# Mutating a minibinder against a Methylocaldum antioxidant protein

A phenylalanine sits in a loop amid aspartates and glutamates, an oily ring in acidic surroundings. It belongs to our target, an alkyl hydroperoxide reductase subunit C/thiol specific antioxidant domain-containing protein from Methylocaldum.

Target: MCIDMKKIFAPLCLLLTLCSAPLYAENQTQPFKAGTLNEILKARQGKPFMLMFWSLDCTSCMKDLDALSASMKKHPKLDLVMVSTDEAEFSGEVAEVLEKHKLGQVESWIFDESNAQRLRYEVDPSWYGELPRSYFYDAGHNRLPVSGAITTEHIDAWVAAVKP

Starting 79-residue binder: MSPERKREIIKKLKKFYAKHVKDPEARFKIRQALKKLKQYVGSPDKEFLIRYQEVVDEMRKHADDPEELEKLLKKLEKQ

Modelled complex:
Amino acid sequence: MCIDMKKIFAPLCLLLTLCSAPLYAENQTQPFKAGTLNEILKARQGKPFMLMFWSLDCTSCMKDLDALSASMKKHPKLDLVMVSTDEAEFSGEVAEVLEKHKLGQVESWIFDESNAQRLRYEVDPSWYGELPRSYFYDAGHNRLPVSGAITTEHIDAWVAAVKP
Amino acid sequence: MSPERKREIIKKLKKFYAKHVKDPEARFKIRQALKKLKQYVGSPDKEFLIRYQEVVDEMRKHADDPEELEKLLKKLEKQ
Repeated sequence: MCIDMKKIFAPLCLLLTLCSAPLYAENQTQPFKAGTLNEILKARQGKPFMLMFWSLDCTSCMKDLDALSASMKKHPKLDLVMVSTDEAEFSGEVAEVLEKHKLGQVESWIFDESNAQRLRYEVDPSWYGELPRSYFYDAGHNRLPVSGAITTEHIDAWVAAVKP
Repeated sequence: MSPERKREIIKKLKKFYAKHVKDPEARFKIRQALKKLKQYVGSPDKEFLIRYQEVVDEMRKHADDPEELEKLLKKLEKQ
């Protein structure tokens, strides 16, 4: 009765397709839509991480990029996810900016919905859209929101608290 | 001019911008002009064309291939 080979072939073909052909050579900027936050959380079940919303037009976000890169280097286990609130047509420029600032390996998303306000509300009803906007998730995915510039001290303190 | 045609014009301007504008300060200025132009897709053609001209003026200052820009603009403006 347990002929695992027949059932294994169907799921294994699906798994091999996902494993054998990852079209993402370097962290391509992916579309962030309704439900995407839940996907990001599910991929990190039981794991702390940092989520940062930014844009190409946000001057303080742009000033923070080198400090973020330095923090990633200082904390190799730090899991950073960046979500641009720019229009999806600018995904190439978003990726170029991250690469220029040595963040090309960071998981990167860009808003891809006609109603950005609804997308922000789905993320956090208390968020008014100000940037940079960061969320520090612990292993239970309790989150601490921080608006404004992120300092190395913020990141160091959070890393010490969650010990990723 | 239809909203669809206006969106097509914006798409072509964004494609040129992505390939031919390198300077970060120029990129910032042109992104602001493009975002403003998009707000006028539903407006009378006169208002849209004023904002279109603002994008074109900034692109003329900063594009790395002026001949390719003028070729694009001629194509867009024949319609």

Every structure and outcome here is predicted, and no binding has been measured. Mutations are always in the binder, and each candidate is built from and compared with the working design, the best so far. The starting binder has no reliable pose on the target.

## K14->F and R27->A

Problem: Binder K14 (helix 1) and R27 (helix 2) have no defined partners. Where does K14->F with R27->A stand against the working design in predicted binding?

Solution: Behind it. The pose remains uncertain, so contacts cannot explain the loss.

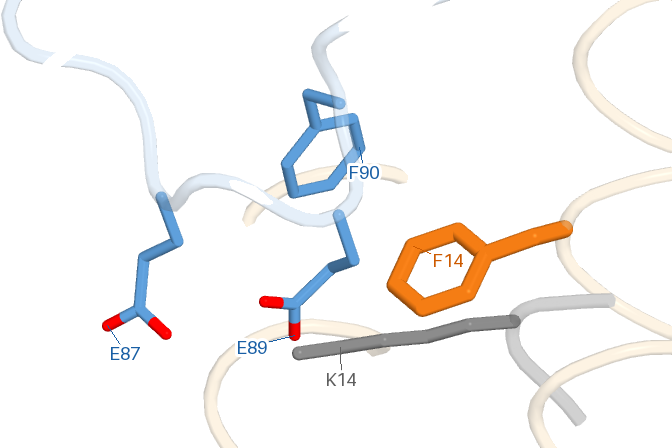
K14->F near target E87, E89 and F90, with the old side chain gray, the new one orange and target residues blue. Throughout, dashed lines are the polar contacts of just the one model drawn; some don't hold up in repeat predictions, and the text doesn't count them.

## R31->N

Problem: Binder R31, on helix 2, is likewise unplaced. Would R31->N hurt binding?

Solution: Yes, it is predicted to hurt. Losing a long, positive side chain may matter on an acidic surface, but no dependable pose confirms this.

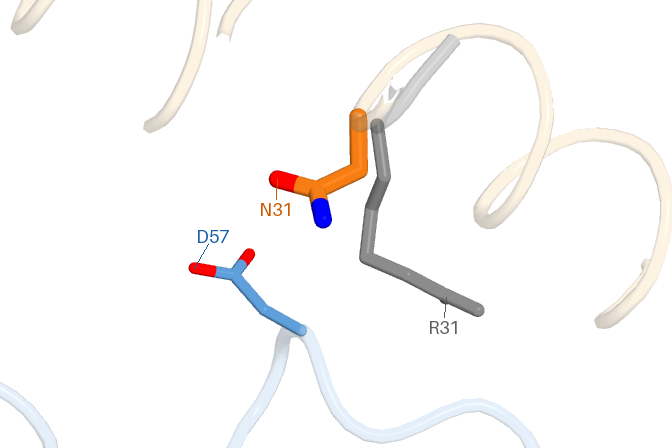
R31->N near target D57, with the old binder overlaid on the new pose.

## Y17->M

Problem: Binder Y17, on helix 1, has no established contacts. True or false: Y17->M boosts predicted affinity.

Solution: False; it stays about level. With the pose unsettled, this says little about tyrosine. We keep Y17.

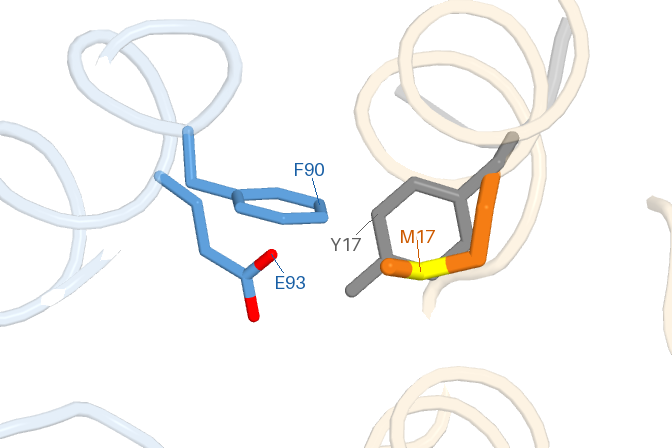
Y17->M near target F90 and E93.

## F28->A

Problem: Binder F28, on helix 2, has no known partner. With F28->A, is predicted binding increased, decreased or unchanged?

Solution: Essentially unchanged. The alanine makes no lasting target contact, and the mutation is not adopted.

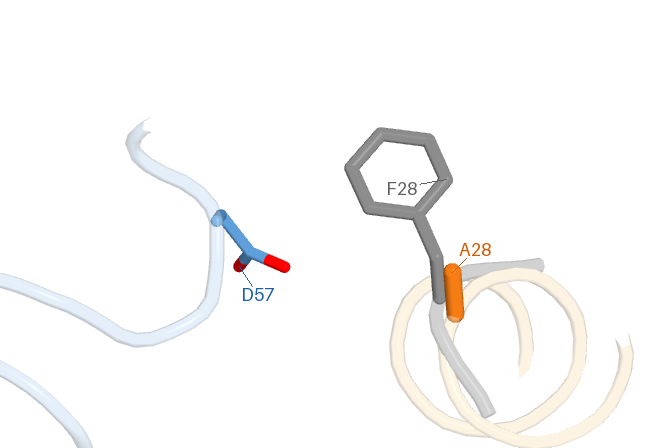
F28->A near target D57.

## K14->M, R31->Q and K35->R

Problem: Binder K14, R31 and K35 (helix 2) lack defined contacts. Do K14->M, R31->Q and K35->R together compromise binding?

Solution: Yes, predicted binding suffers. No trustworthy pose emerges, and the mutations' effects cannot be separated.

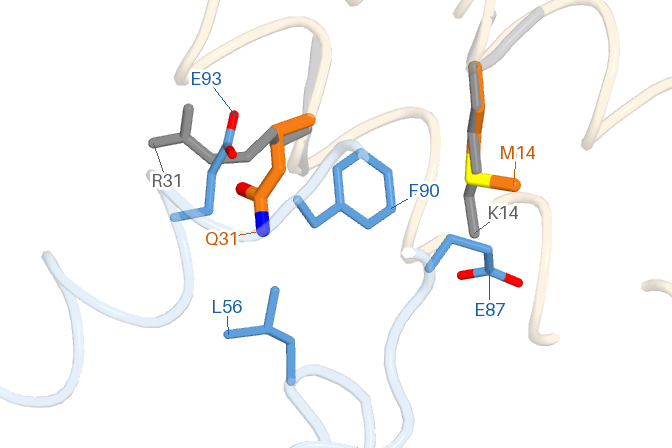
R31->Q and K14->M near target L56, E87, F90 and E93, with the old binder overlaid on the new pose.

## K14->S and Q32->V

Problem: Neither binder K14 nor Q32 (helix 2) has an assigned partner. How is predicted binding affected by K14->S with Q32->V?

Solution: Very positively, and this becomes the working design. A pose emerges with S14 against target E89, while V32 has no consistent target contact. Since phenylalanine and methionine at 14 appeared in weaker candidates, a small residue may allow a closer approach, though Q32->V could also contribute.

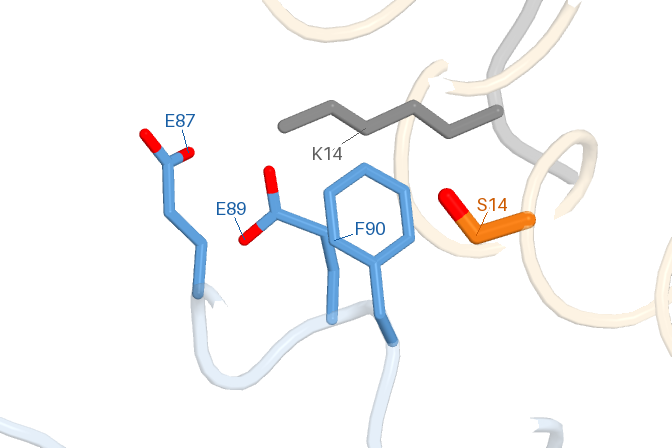
K14->S near target E87, E89 and F90.

## K35->R

Problem: Binder K35 forms a salt bridge with target D57 and rests against F90. Where does K35->R stand in predicted binding?

Solution: Ahead, and we keep it. R35 retains those contacts and also packs and pairs with target E87, which binder K38 releases. Arginine's broad charged tip probably spans neighboring acids better than lysine's amine.

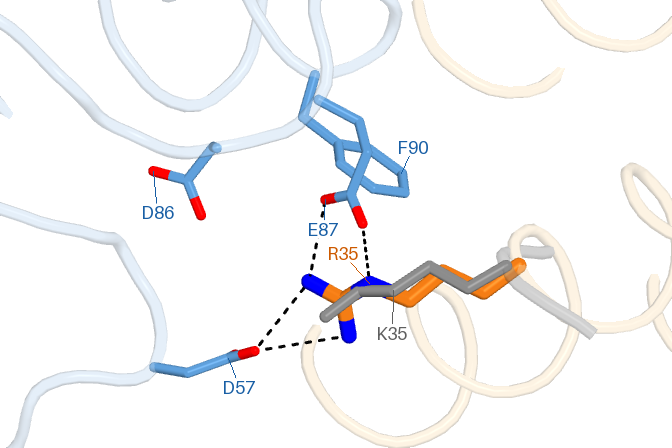
K35->R near target D57, D86, E87 and F90.

## I10->R and R27->Y

Problem: Binder I10 (helix 1) lies against target E89, and R27 bridges to target E93 and E96. Would I10->R with R27->Y hurt binding?

Solution: Yes, it is predicted to hurt badly. The pose becomes unreliable. Tyrosine cannot replace arginine's charge, a plausible cause, but I10->R may share responsibility.

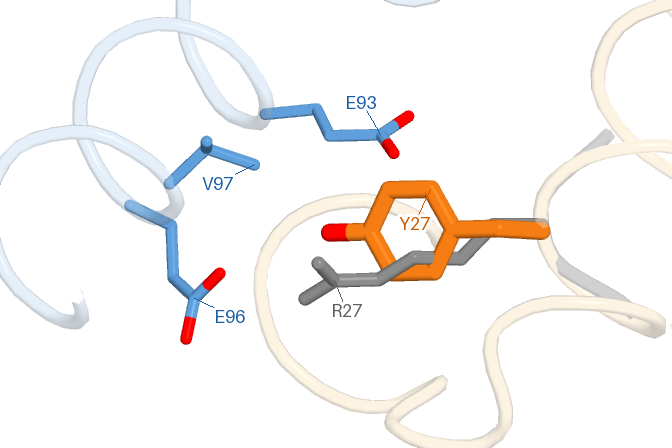
R27->Y near target E93, E96 and V97, overlaid on the earlier pose.

## A18->V

Problem: Binder A18, on helix 1, meets G92 and E93 on a target helix. True or false: A18->V boosts predicted affinity.

Solution: True, and it carries forward. V18 touches the same residues. Glycine has no side chain, so valine probably fills space that alanine leaves open.

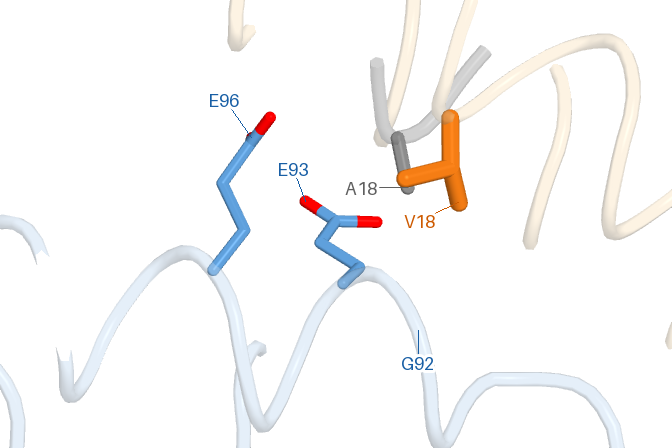
A18->V near target G92, E93 and E96.

## I10->G, F28->W and R35->L

Problem: Binder I10 touches target E89, F28 touches D57, and R35 pairs with D57 while leaning on E87. How would you classify predicted binding after I10->G, F28->W and R35->L?

Solution: Sharply decreased, with no dependable pose. Leucine cannot form salt bridges, glycine can weaken a helix, and tryptophan adds bulk; any could contribute.

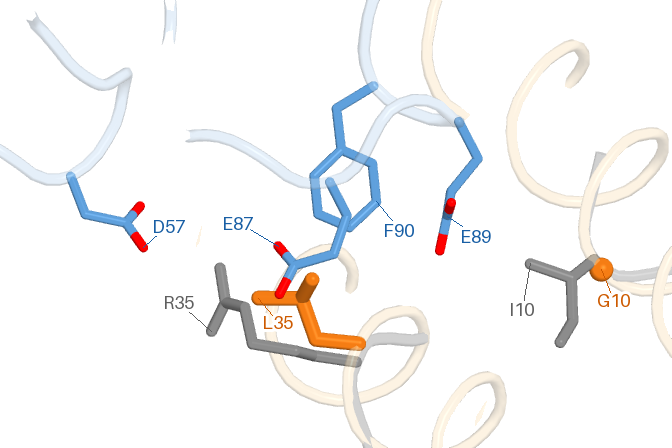
R35->L and I10->G near target D57, E87, E89 and F90, overlaid on the earlier pose.

## R31->Q and R35->F

Problem: Binder R31 packs against target L56, F90 and E93 and bridges to D57 and E93. R35 pairs with D57 and touches E87. Do R31->Q and R35->F compromise binding?

Solution: Yes, severely in the prediction. The binder docks differently: Q31 has no stable partner, and F35 lies against target D138, N142, R143, L144 and W158. Removing both charges probably releases it from the acidic site.

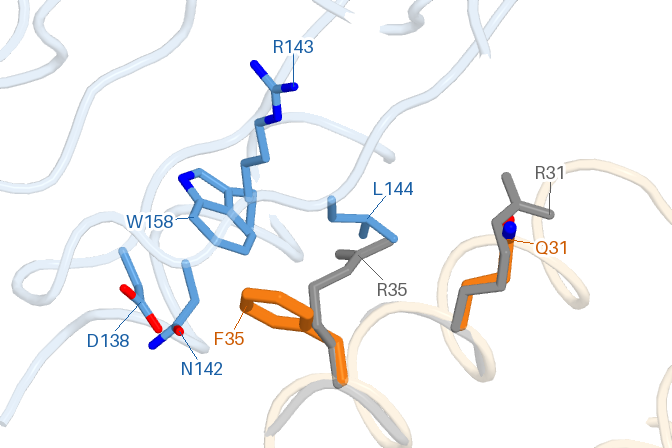
R35->F and R31->Q, with target D138, N142, R143, L144 and W158 drawn and the old binder overlaid on the new pose.

## F28->A, L34->I and A63->T

Problem: Binder F28 touches target D57, L34 (helix 2) touches F90, and loop residue A63 has no regular target contact. How do F28->A, L34->I and A63->T affect predicted binding?

Solution: Positively, and all are retained. A28 only grazes D57, I34 still meets F90, and T63 remains uninvolved. Isoleucine may fit the ring better, but the contacts do not identify a cause.

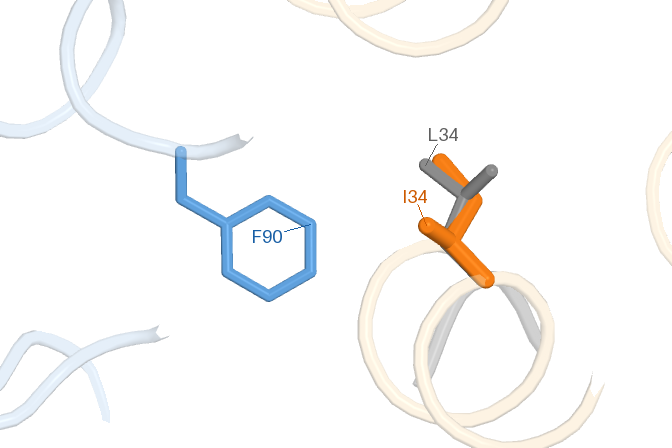
L34->I beside target F90.

## S14->A, F16->A and K74->E

Problem: Binder S14 rests on target E89, while F16 (helix 1) and K74 (helix 4) make no sustained target contact. Where does the candidate with S14->A, F16->A and K74->E stand in predicted binding?

Solution: Ahead, becoming the working design. A14 touches both E89 and F90; A16 and E74 stay uninvolved. Binder R35 regains its F90 contact and E87 salt bridge, while K38 lets go of E87. Small, helix-friendly alanine plausibly suits position 14, though its effect is not isolated.

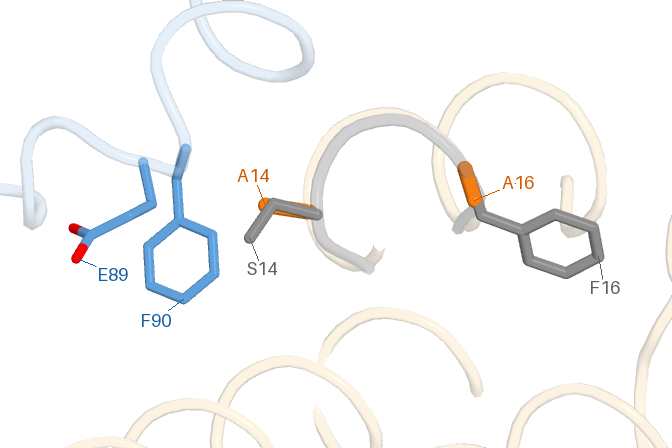
S14->A and F16->A, with target E89 and F90 drawn.

## Y17->F, R27->K and K38->Y

Problem: Binder Y17 packs against target F90 and E93 and hydrogen-bonds to E93. R27 bridges to E93 and E96, and K38 (helix 2) to E89. Would Y17->F, R27->K and K38->Y hurt binding?

Solution: Yes, a large loss is predicted. F17 keeps only F90, K27 merely brushes E93, and Y38 trades the E89 salt bridge for a hydrogen bond. Target F90 gains binder V18 but loses R35. The weakened polar network is the likely cost.

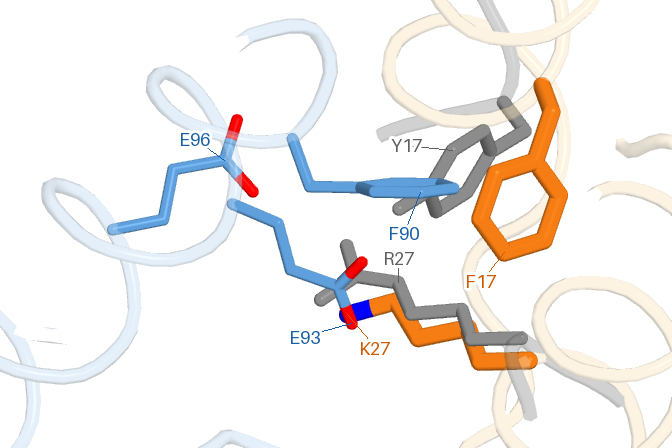
R27->K and Y17->F near target F90, E93 and E96.

## I10->M, R27->Y and R31->M

Problem: Binder I10 skims target E89, and R27 pairs with E93 and E96. R31 bridges D57 and E93 while touching L56 and F90. True or false: I10->M, R27->Y and R31->M boost predicted affinity.

Solution: False; it falls steeply, and the pose shifts. M10 meets target F90, Y27 meets M62 and V97, and M31 meets L56, D57 and F90. Binder V18 and V21 gain backbone hydrogen bonds to target K100, but Y17 loses its hold on F90 and E93. These new contacts apparently cannot replace the lost salt bridges.

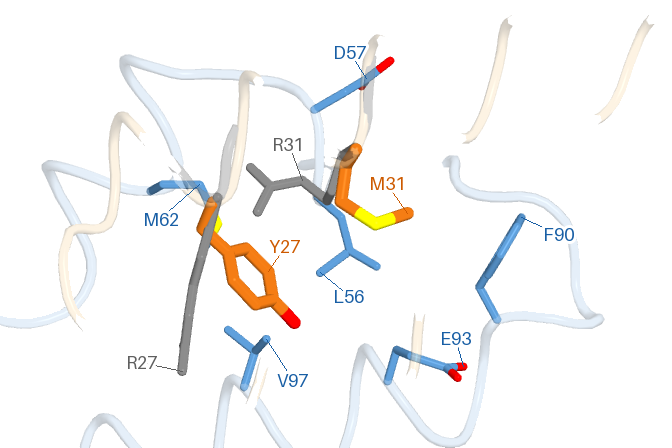
R31->M and R27->Y near target L56, D57, M62, F90, E93 and V97, with the old binder overlaid on the new pose.

## R31->K and R35->N

Problem: Binder R31 pairs with target D57 and E93, R35 pairs with D57 and E87, and both flank F90. With R31->K and R35->N, is predicted binding increased, decreased or unchanged?

Solution: Greatly decreased, and the pose becomes uncertain. Lysine preserves charge but not arginine's shape, while asparagine is short and neutral. Either could be responsible.

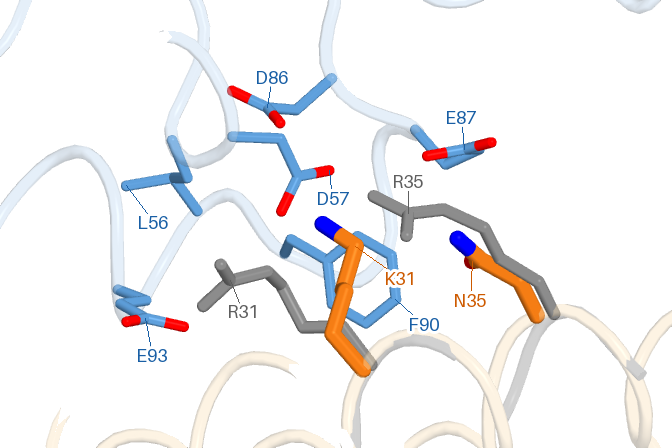
R31->K and R35->N near target L56, D57, D86, E87, F90 and E93, overlaid on the earlier pose.

## What this target wants

The best design is the candidate that introduces S14->A, F16->A and K74->E. It also carries A18->V, F28->A, Q32->V, L34->I, K35->R and A63->T. Its modelled interface is confident, and its predicted binding far exceeds the starting binder's.

Final binder: MSPERKREIIKKLAKAYVKHVKDPEARAKIRVAIRKLKQYVGSPDKEFLIRYQEVVDEMRKHTDDPEELEKLLEKLEKQ

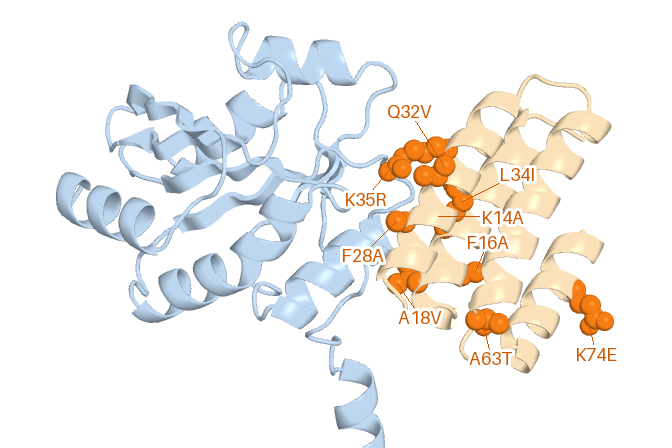
The final complex, with the target pale blue, the binder pale orange and side chains differing from the start as orange spheres.

The predictions favor enclosing target F90 while pairing with the acids around it. Binder A14, Y17 and I34 pack against the ring, with Y17 also hydrogen-bonding to target E93. Position 14 appears to need a small side chain, and valine suits position 18, opposite target G92.

They also favor binder arginines at 27 (to target E93 and E96), 31 (to D57 and E93) and 35 (to D57 and E87). Binder K22 and K38 add salt bridges to target E96 and E89, respectively.

The predictions discourage bulk at 14 and neutral replacements for the arginines. Even lysine is doubtful: it trails arginine at 35, and at 27 and 31 it appears only in much weaker candidates, albeit alongside other mutations.